The starting design is a 67-residue minibinder modelled against molybdenum cofactor biosynthesis protein MoaB from Candidatus Verstraetearchaeota.

Target sequence: MFSTSTREGAAIHAADHHKDLPKNLRFMVIVTSDTIVAAKEKGEPCQDISGDVAISLIASHGFKVSKRIYLPNRLDAILKETKSGTASGSNDVVIIIGGTGLSRRDVSVEAVSPLFEKHIPGFGEIFRHLSYGAVGTSAIASRATAGVLNGTLVFILPGSPEAVKMALEQIVIPEAPHLIKMVRG

Starting sequence: VFLEINVPNPEEDEEIREAAERQFARHKDEGNYDSARVVREDGRYYLRFFDANGRVVRQVPLENVRR

Computed backbone of the complex, before any changes:
């Protein structure tokens, strides 16, 4: 064990911490969309572009997606599946796509955020900062957030493919191994 | 292999989802599958396994599910 506690040790400790990071993180993806759920039930053509982006990015960085679940925009459904997906031994990270806006049908934050044992306010702050660079003050309408539940990281993302790519590529994937180690260590 | 599930009716689909996860866990390592999906045909539910080309390569009925 080579941890140090000097001023340079804070930087070195962070680097050493990253060297021992878990490499085989398991992701679950929840997509909430009344439109997609209805189309799939009817057997109609539809594409979950945002979920496809998420799965492709996660896989391209060497992580595993074990499951993708499509849910209607209902609080009870999202709460139930999040509890199931965060159950002990199920997943390391749960990604919820959709339901972060201000409409009546945007209920993902309300469904899940009250369950968090710890909130990760820095995620939402950095996400909105990055989003501001792309869309300006419209970023204030997004309620993207993250937290910890049963030793599992939960990220609630906006539904657009661009928002999913930004959040996963620039925040979640780079930081999830370190965050999981902190949560479980 | 990942599992894909569509849950249009949460109140009605709990038994189907649980059955799908049991059958997925039971069968996912028995072949070279790319993905598995819950499908409904003629009032019955199946877990359908696909190869990397999107071809159906196995299908199992789901236990104790509603019609």
């Amino acid at each position: 064990m080579f941890s140090t506690s000097t001023r340079e040790g804070a930087a070195i400790h962070a680097a050493d911490h990253h060297k021992d990071l878990p490499k085989n993180l398991r992701f679950m993806v929840i997509v909430t969309s009344d439109t997609i759920v209805a189309a799939k039930e009817k057997g109609e053509p539809c594409q979950d572009i945002s979920g496809d982006v998420a799965i492709s990015l996660i896989a391209s960085h060497g992580f595993k997606v074990s499951k993708r679940i499509y849910l209607p925009n209902r609080l009870d459904a999202i709460l139930k599946e999040t509890k199931s997906g965060t159950a002990s031994g199920s997943n390391d990270v749960v990604i919820i796509i959709g339901g972060t806006g201000l409409s009546r049908r945007d209920v993902s934050v309300e469904a899940v955020s009250p369950l968090f044992e710890k909130h990760i306010p820095g995620f939402g702050e950095i996400f909105r900062h990055l989003s501001y660079g792309a869309v300006g003050t419209s970023a204030i309408a997004s309620r993207a957030t993250a937290g910890v539940l049963n030793g599992t990281l939960v990220f609630i993302l906006p539904g657009s493919p661009e928002a999913v790519k930004m959040a996963l590529e620039q925040i979640v994937i780079p930081e999830a191994p370190h965050l999981i180690k902190m949560v479980r260590g | 292999v990942f599992l894909e599930i569509n849950v249009p009716n949460p109140e009605e689909d709990e038994e189907i989802r649980e059955a799908a996860e049991r059958q997925f866990a039971r069968h996912k390592d028995e072949g070279n599958y790319d993905s598995a999906r819950v499908v409904r045909e003629d009032g019955r539910y199946y877990l359908r396994f696909f190869d990397a080309n999107g071809r159906v390569v196995r299908q199992v009925p789901l236990e104790n599910v509603r019609r």

The binder's first strand runs along a target strand, forming backbone hydrogen bonds with target S66, R68 and Y70. A short loop leads into the binder's first helix, which meets target K67, R74, K80 and E81. All structures and binding outcomes here are computed, and none is measured. Each mutant is compared with the parent sequence, the best design up to that point.

## Position 21

Binder E21, in the first helix, forms a salt bridge with target K67. What follows from E to R at position 21?

Prediction: The modelled interface deteriorates sharply, and the mutant has no reliable placement on the target. The likely cause is that an attraction to K67 becomes a repulsion. The parent sequence stays.

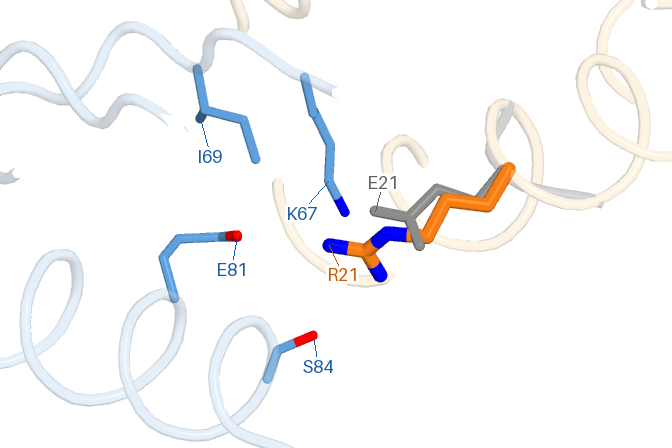
E to R at position 21, overlaid on the parent's pose near target K67 and E81, with the old side chain gray, the new one orange and target residues blue. Throughout, dashed lines are the polar contacts of just the one model drawn; the text counts only contacts that most of the models share.

## Position 3

Binder L3 makes backbone hydrogen bonds with target S66 and R68 and rests against K67. How does L to Q at position 3 fare?

Prediction: It is predicted to impair binding severely, leaving no dependable pose. Glutamine can make the same backbone bonds, so the loss probably lies in leucine's nonpolar packing, against K67 or within the binder. L3 is kept.

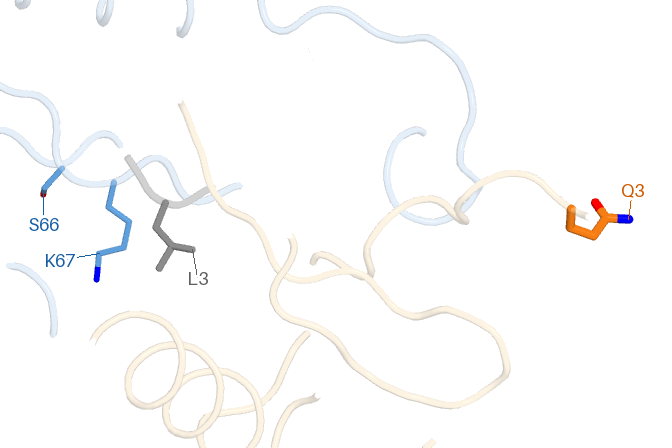
L to Q at position 3, overlaid on the parent's pose beside target S66 and K67.

## Position 7

Just past the strand, binder V7 shares a backbone hydrogen bond with target Y70 and touches L71. What does V to P at position 7 do?

Prediction: Proline is predicted to destabilize the complex greatly, and the binding geometry becomes uncertain. It lacks an amide hydrogen and restricts the backbone, which probably breaks the pairing with Y70. Valine remains.

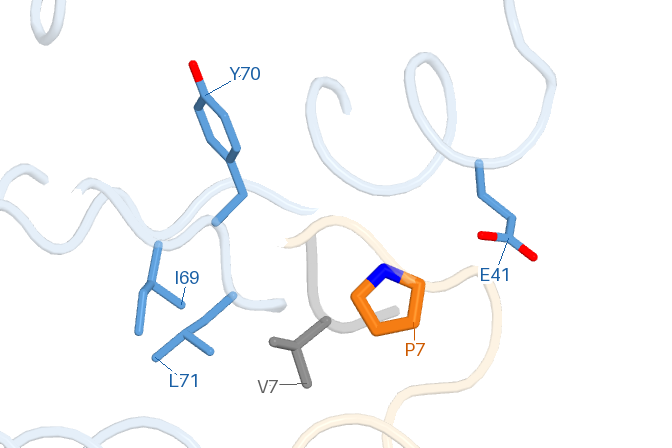
V to P at position 7, overlaid on the parent's pose near target I69, Y70 and L71.

## Position 6

Binder N6, at the end of the strand, hydrogen-bonds to the backbone of target V37 and lies against V37 and K40. What is the effect of N to D at position 6?

Prediction: The modelled interface deteriorates badly, with no well-defined pose. Aspartate has asparagine's shape, but its side chain cannot donate a hydrogen bond to a backbone carbonyl, and its charge may repel target E41. The replacement is dropped.

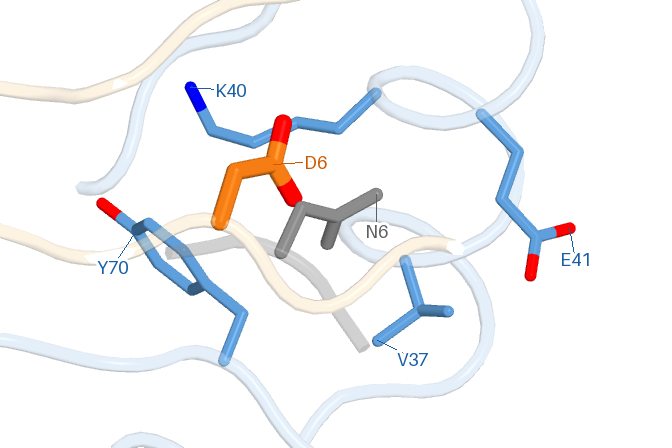
N to D at position 6, with target V37, K40, E41 and Y70.

## Position 5

Binder I5 pairs through its backbone with target R68 and Y70. What happens with I to Y at position 5?

Prediction: Predicted binding is essentially unchanged. Tyrosine keeps the backbone bonds and touches target I69, while binder F2 gains contact with target V65 and binder E4 with the body of R68. The ring apparently fits without adding much, and isoleucine stays.

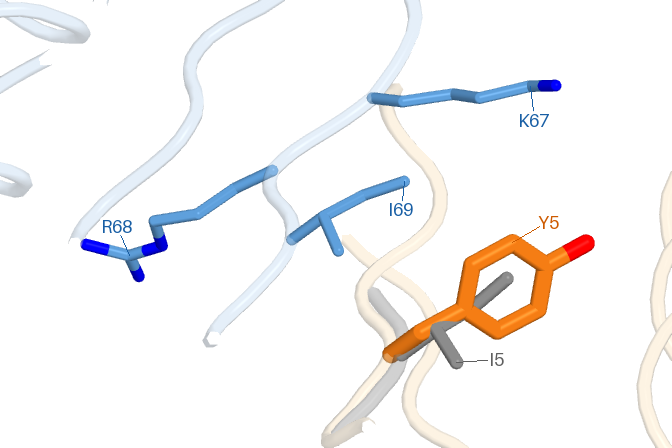
I to Y at position 5, with target K67, R68 and I69.

## Position 17

In the helix, binder R17 leans on target E81 and forms a salt bridge with it, but also sits near the positive K67. How does R to Q at position 17 turn out?

Prediction: The replacement is predicted to stabilize the complex. Q17 hydrogen-bonds to E81, binder F2 reaches target V65, and binder P10 gains a backbone hydrogen bond to target K80. A neutral amide plausibly satisfies E81 without repelling K67. This mutant becomes the parent sequence.

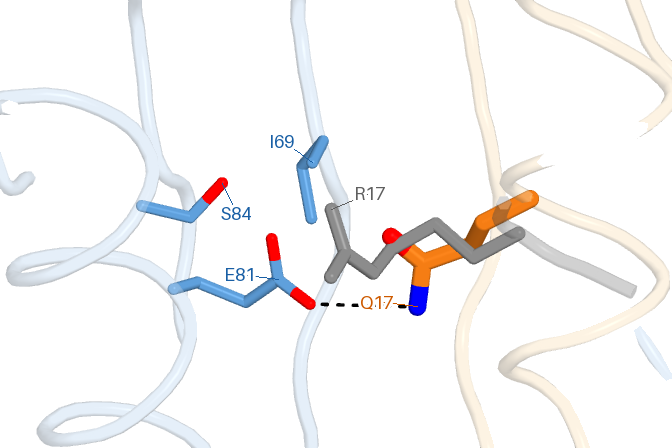
R to Q at position 17, with target I69, E81 and S84.

## Position 7

Binder V7 now nestles against target I69 and L71, its backbone still bonded to Y70. What comes of V to F at position 7?

Prediction: Phenylalanine is predicted to impair binding greatly. It keeps valine's partners, while binder P10 touches target P72 and loses its bond to K80. These contacts do not explain so large a drop, though the ring may be too bulky here. The parent sequence stands.

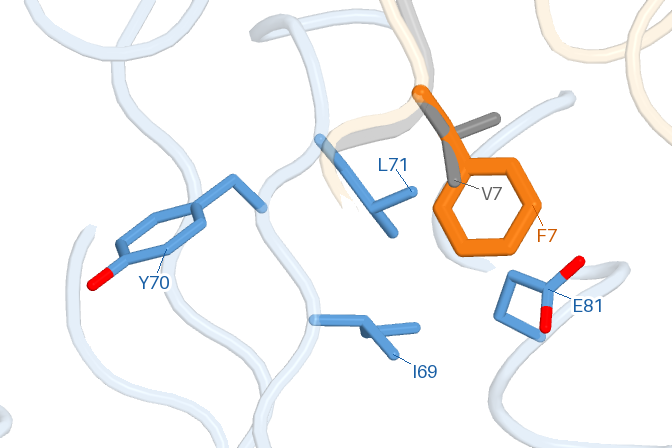
V to F at position 7, with target I69, Y70, L71 and E81.

## Position 12

Binder E12, early in the helix, has no lasting contact with the target. Does E to R at position 12 matter?

Prediction: The modelled interface improves. R12 forms a salt bridge with target E41 and binder P8 settles against target V37, although the bond from P10 to target K80 goes. The gain probably comes from offering E41 an opposite charge on a long side chain. R12 is carried forward.

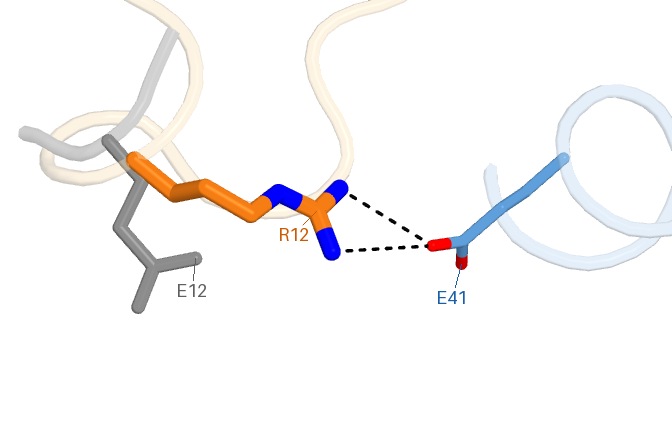
E to R at position 12, with target E41.

## Position 8

In the loop, binder P8 lies against target V37 and E41. What results from P to A at position 8?

Prediction: The modelled interface is about as good as before. Alanine still touches E41 but not V37, suggesting that neither that contact nor proline's rigidity is essential. Proline is retained.

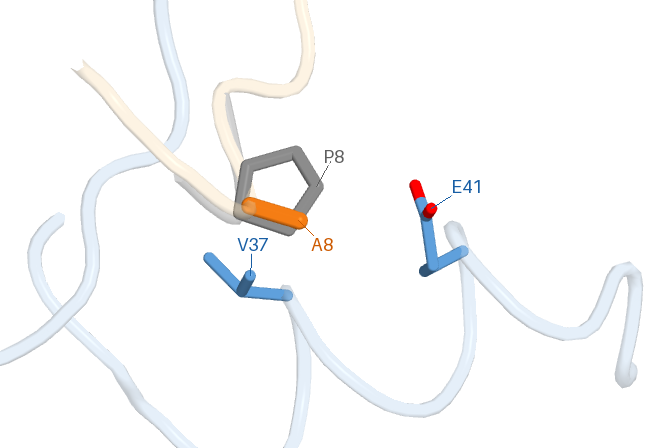
P to A at position 8, with target V37 and E41.

## Positions 2 and 40

Binder F2 now sits against target I55, V65, S66 and R68, while binder R40, in the second strand, has no regular target partner. How do F to Y at position 2 and R to L at position 40 fare together?

Prediction: The pair is predicted to improve binding. Y2 has the same neighbours as phenylalanine, L40 stays off the target, and binder E14 loses its salt bridge with target K80. The contacts offer no clear explanation, and neither replacement can be credited alone. Both enter the parent sequence.

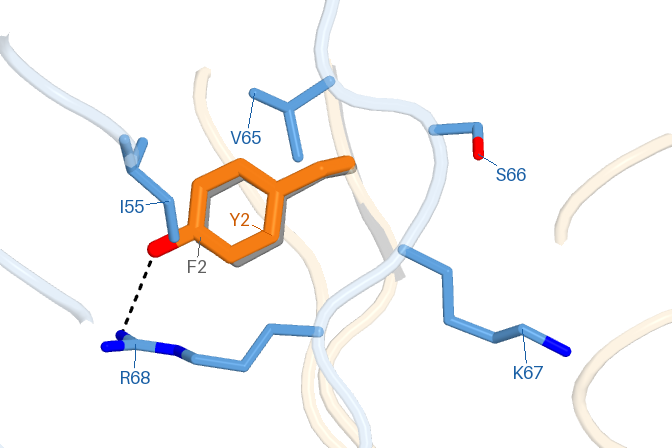
F to Y at position 2, with target I55, V65, S66, K67 and R68.

## Position 2

The ring of binder Y2 covers target I55, V65, S66 and R68. What does Y to D at position 2 bring?

Prediction: The complex is predicted to be strongly destabilized, and no trustworthy pose emerges. A short, charged side chain probably cannot cover the partly nonpolar patch that either aromatic ring does. Y2 stays.

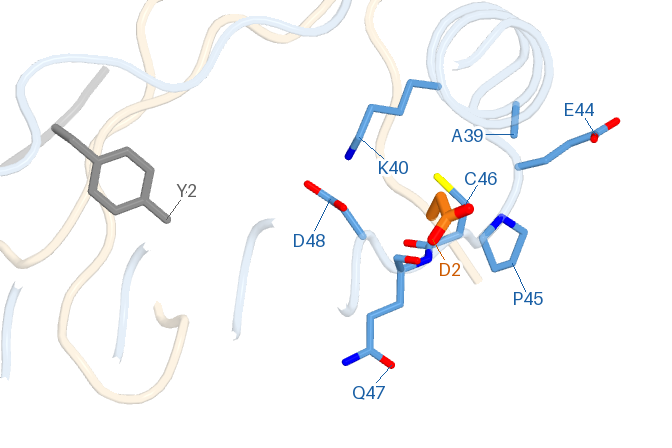
Y to D at position 2, overlaid on the parent's pose, with target residues including K40, E44 and D48.

## Position 7

Binder V7 contacts target I69 and L71 and pairs with the Y70 backbone. What about V to I at position 7?

Prediction: There is no appreciable change in predicted binding, and the contacts are the same. Isoleucine, branched like valine and only slightly larger, seems to fit where proline and phenylalanine do not. The parent sequence keeps valine.

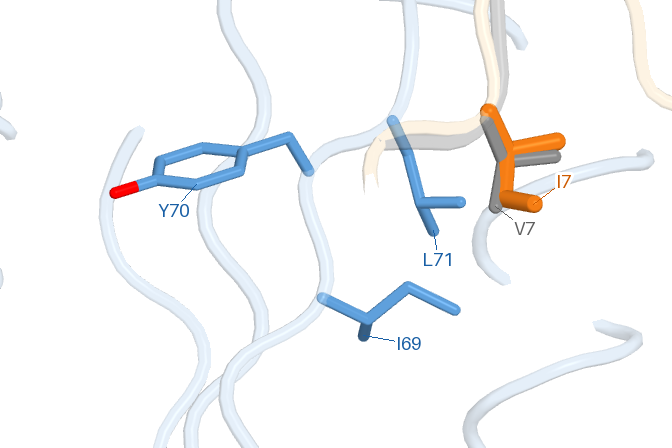
V to I at position 7, with target I69, Y70 and L71.

## Position 9

Binder N9, in the loop, makes no persistent target contact. What follows from N to D at position 9?

Prediction: The modelled interface holds steady. D9 only grazes target R74, presumably too loosely for the opposite charges to help. The replacement is not adopted.

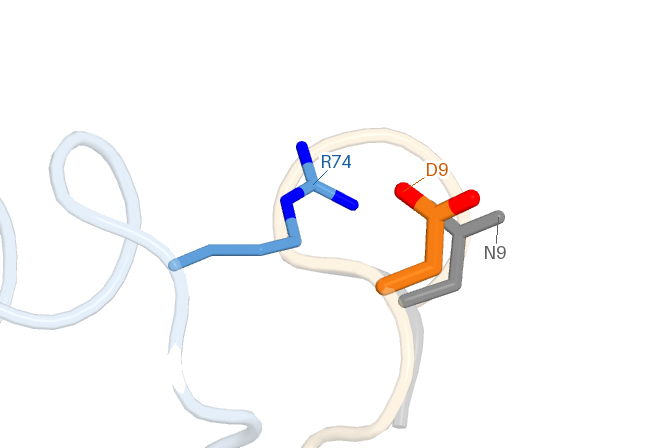
N to D at position 9, with target R74.

## Position 59

Binder Q59, in the fourth strand, lies away from the target. How does Q to N at position 59 fare?

Prediction: The predicted stability of the complex stays level. N59 also makes no contact, so shortening this amide probably goes unnoticed at the interface. Q59 remains.

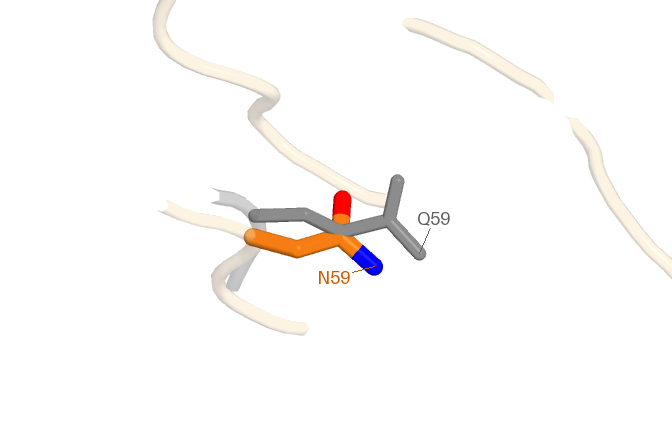
Q to N at position 59, with no target residue near enough to draw.

## Positions 4 and 21

Binder E4 forms salt bridges with target K40 and R68 and rests on Y70, and binder E21 pairs with target K67. What happens with E to R at position 4 and E to S at position 21?

Prediction: Together they are predicted to impair binding severely, and the mutant cannot be placed reliably. Both remove an acid facing basic target residues, and R4 probably adds repulsion, but their shares cannot be separated. Both glutamates are kept.

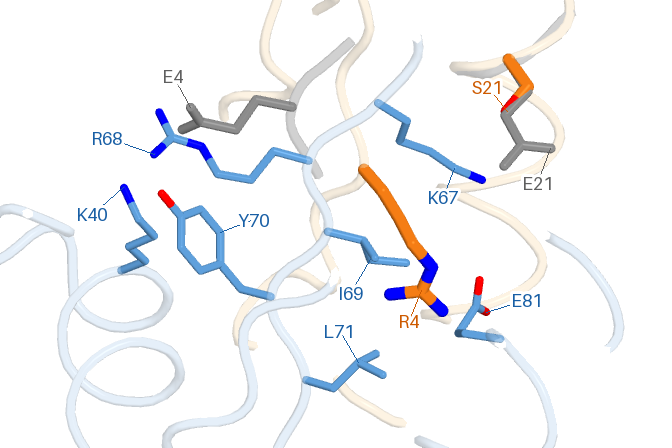
E to R at position 4 and E to S at position 21, overlaid on the parent's pose near target K40, K67, R68 and Y70.

## Positions 3, 5, 7 and 17

Binder L3, I5 and V7 pair with the target backbone from S66 to Y70. I5 also touches target I69, V7 touches I69 and L71, and binder Q17 bonds to target E81. What comes of combining L to F at position 3, I to R at position 5, V to F at position 7 and Q to M at position 17?

Prediction: The modelled interface deteriorates drastically, with no credible pose. F7 is very unfavorable alone in an earlier parent and may suffice to explain this. R5 also brings positive charge near target K67, and M17 gives up the polar group that bonds to E81, but neither they nor F3 are tested singly. None is kept.

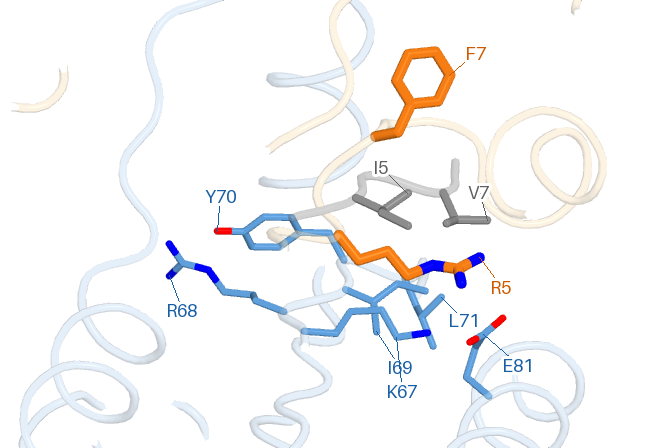
V to F at position 7 and I to R at position 5, overlaid on the parent's pose along target K67 to L71.

## Positions 5, 7, 34 and 39

Binder I5 and V7 pair with the target strand and both touch its I69, with V7 also reaching L71. Binder D34 and V39, in the second strand, have no stable target contacts. What comes of combining I to L at position 5, V to I at position 7, D to Y at position 34 and V to Q at position 39?

Prediction: The combination is predicted to stabilize the complex. L5 and I7 preserve the earlier contacts, Y34 just brushes target I55, and Q39 stays clear. I7 alone is neutral, so the gain presumably involves the others, but the contacts do not show how. All four are carried forward.

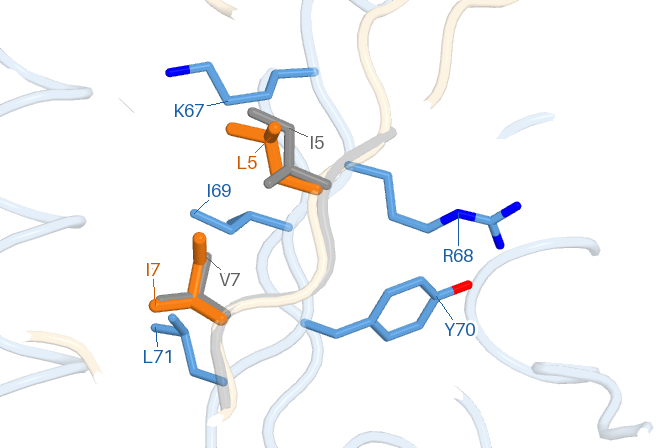
V to I at position 7 and I to L at position 5, along target K67 to L71.

## The resulting design

This mutant is the best overall, with a confidently modelled interface and predicted binding far better than the starting design's. It differs from the start by Y2, L5, I7, R12, Q17, Y34, Q39 and L40, and in its model Y2 also hydrogen-bonds to target R68.

Final sequence: VYLELNIPNPERDEEIQEAAERQFARHKDEGNYYSARVQLEDGRYYLRFFDANGRVVRQVPLENVRR

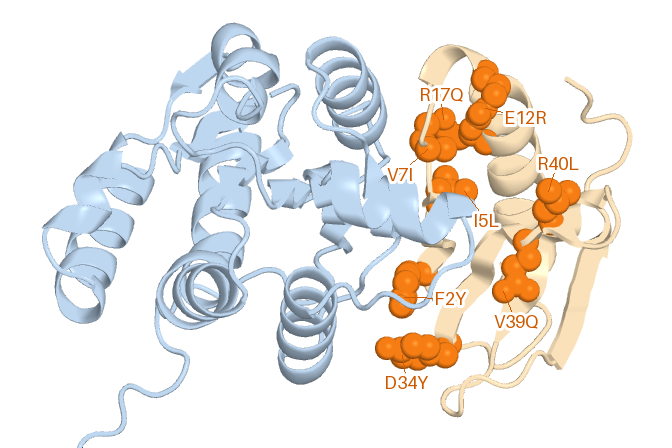
The whole final complex, with the target pale blue, the binder pale orange and side chains that differ from the start as orange spheres.

## What this target wants

The predictions favor a binder whose positions 3, 5 and 7 pair through the backbone with target S66, R68 and Y70. Along this stretch they favor an aromatic ring at 2 over target I55 and V65, leucine at 3, asparagine at 6 for the target V37 backbone, and valine or isoleucine at 7 against target I69 and L71. Position 5 accepts isoleucine, leucine or tyrosine.

Around the strand, the models favor matched charges: glutamate at 4 for target K40 and R68, glutamate at 21 for target K67, and arginine at 12 for target E81's fellow acid E41. At 17, near both target K67 and E81, neutral glutamine is preferred to arginine. The replacements tried at 8, 9 and 59 matter little.

The predictions argue against aspartate at 2 or 6, glutamine at 3, proline or phenylalanine at 7, and positive charge facing the target's basic residues at 21 and probably at 4.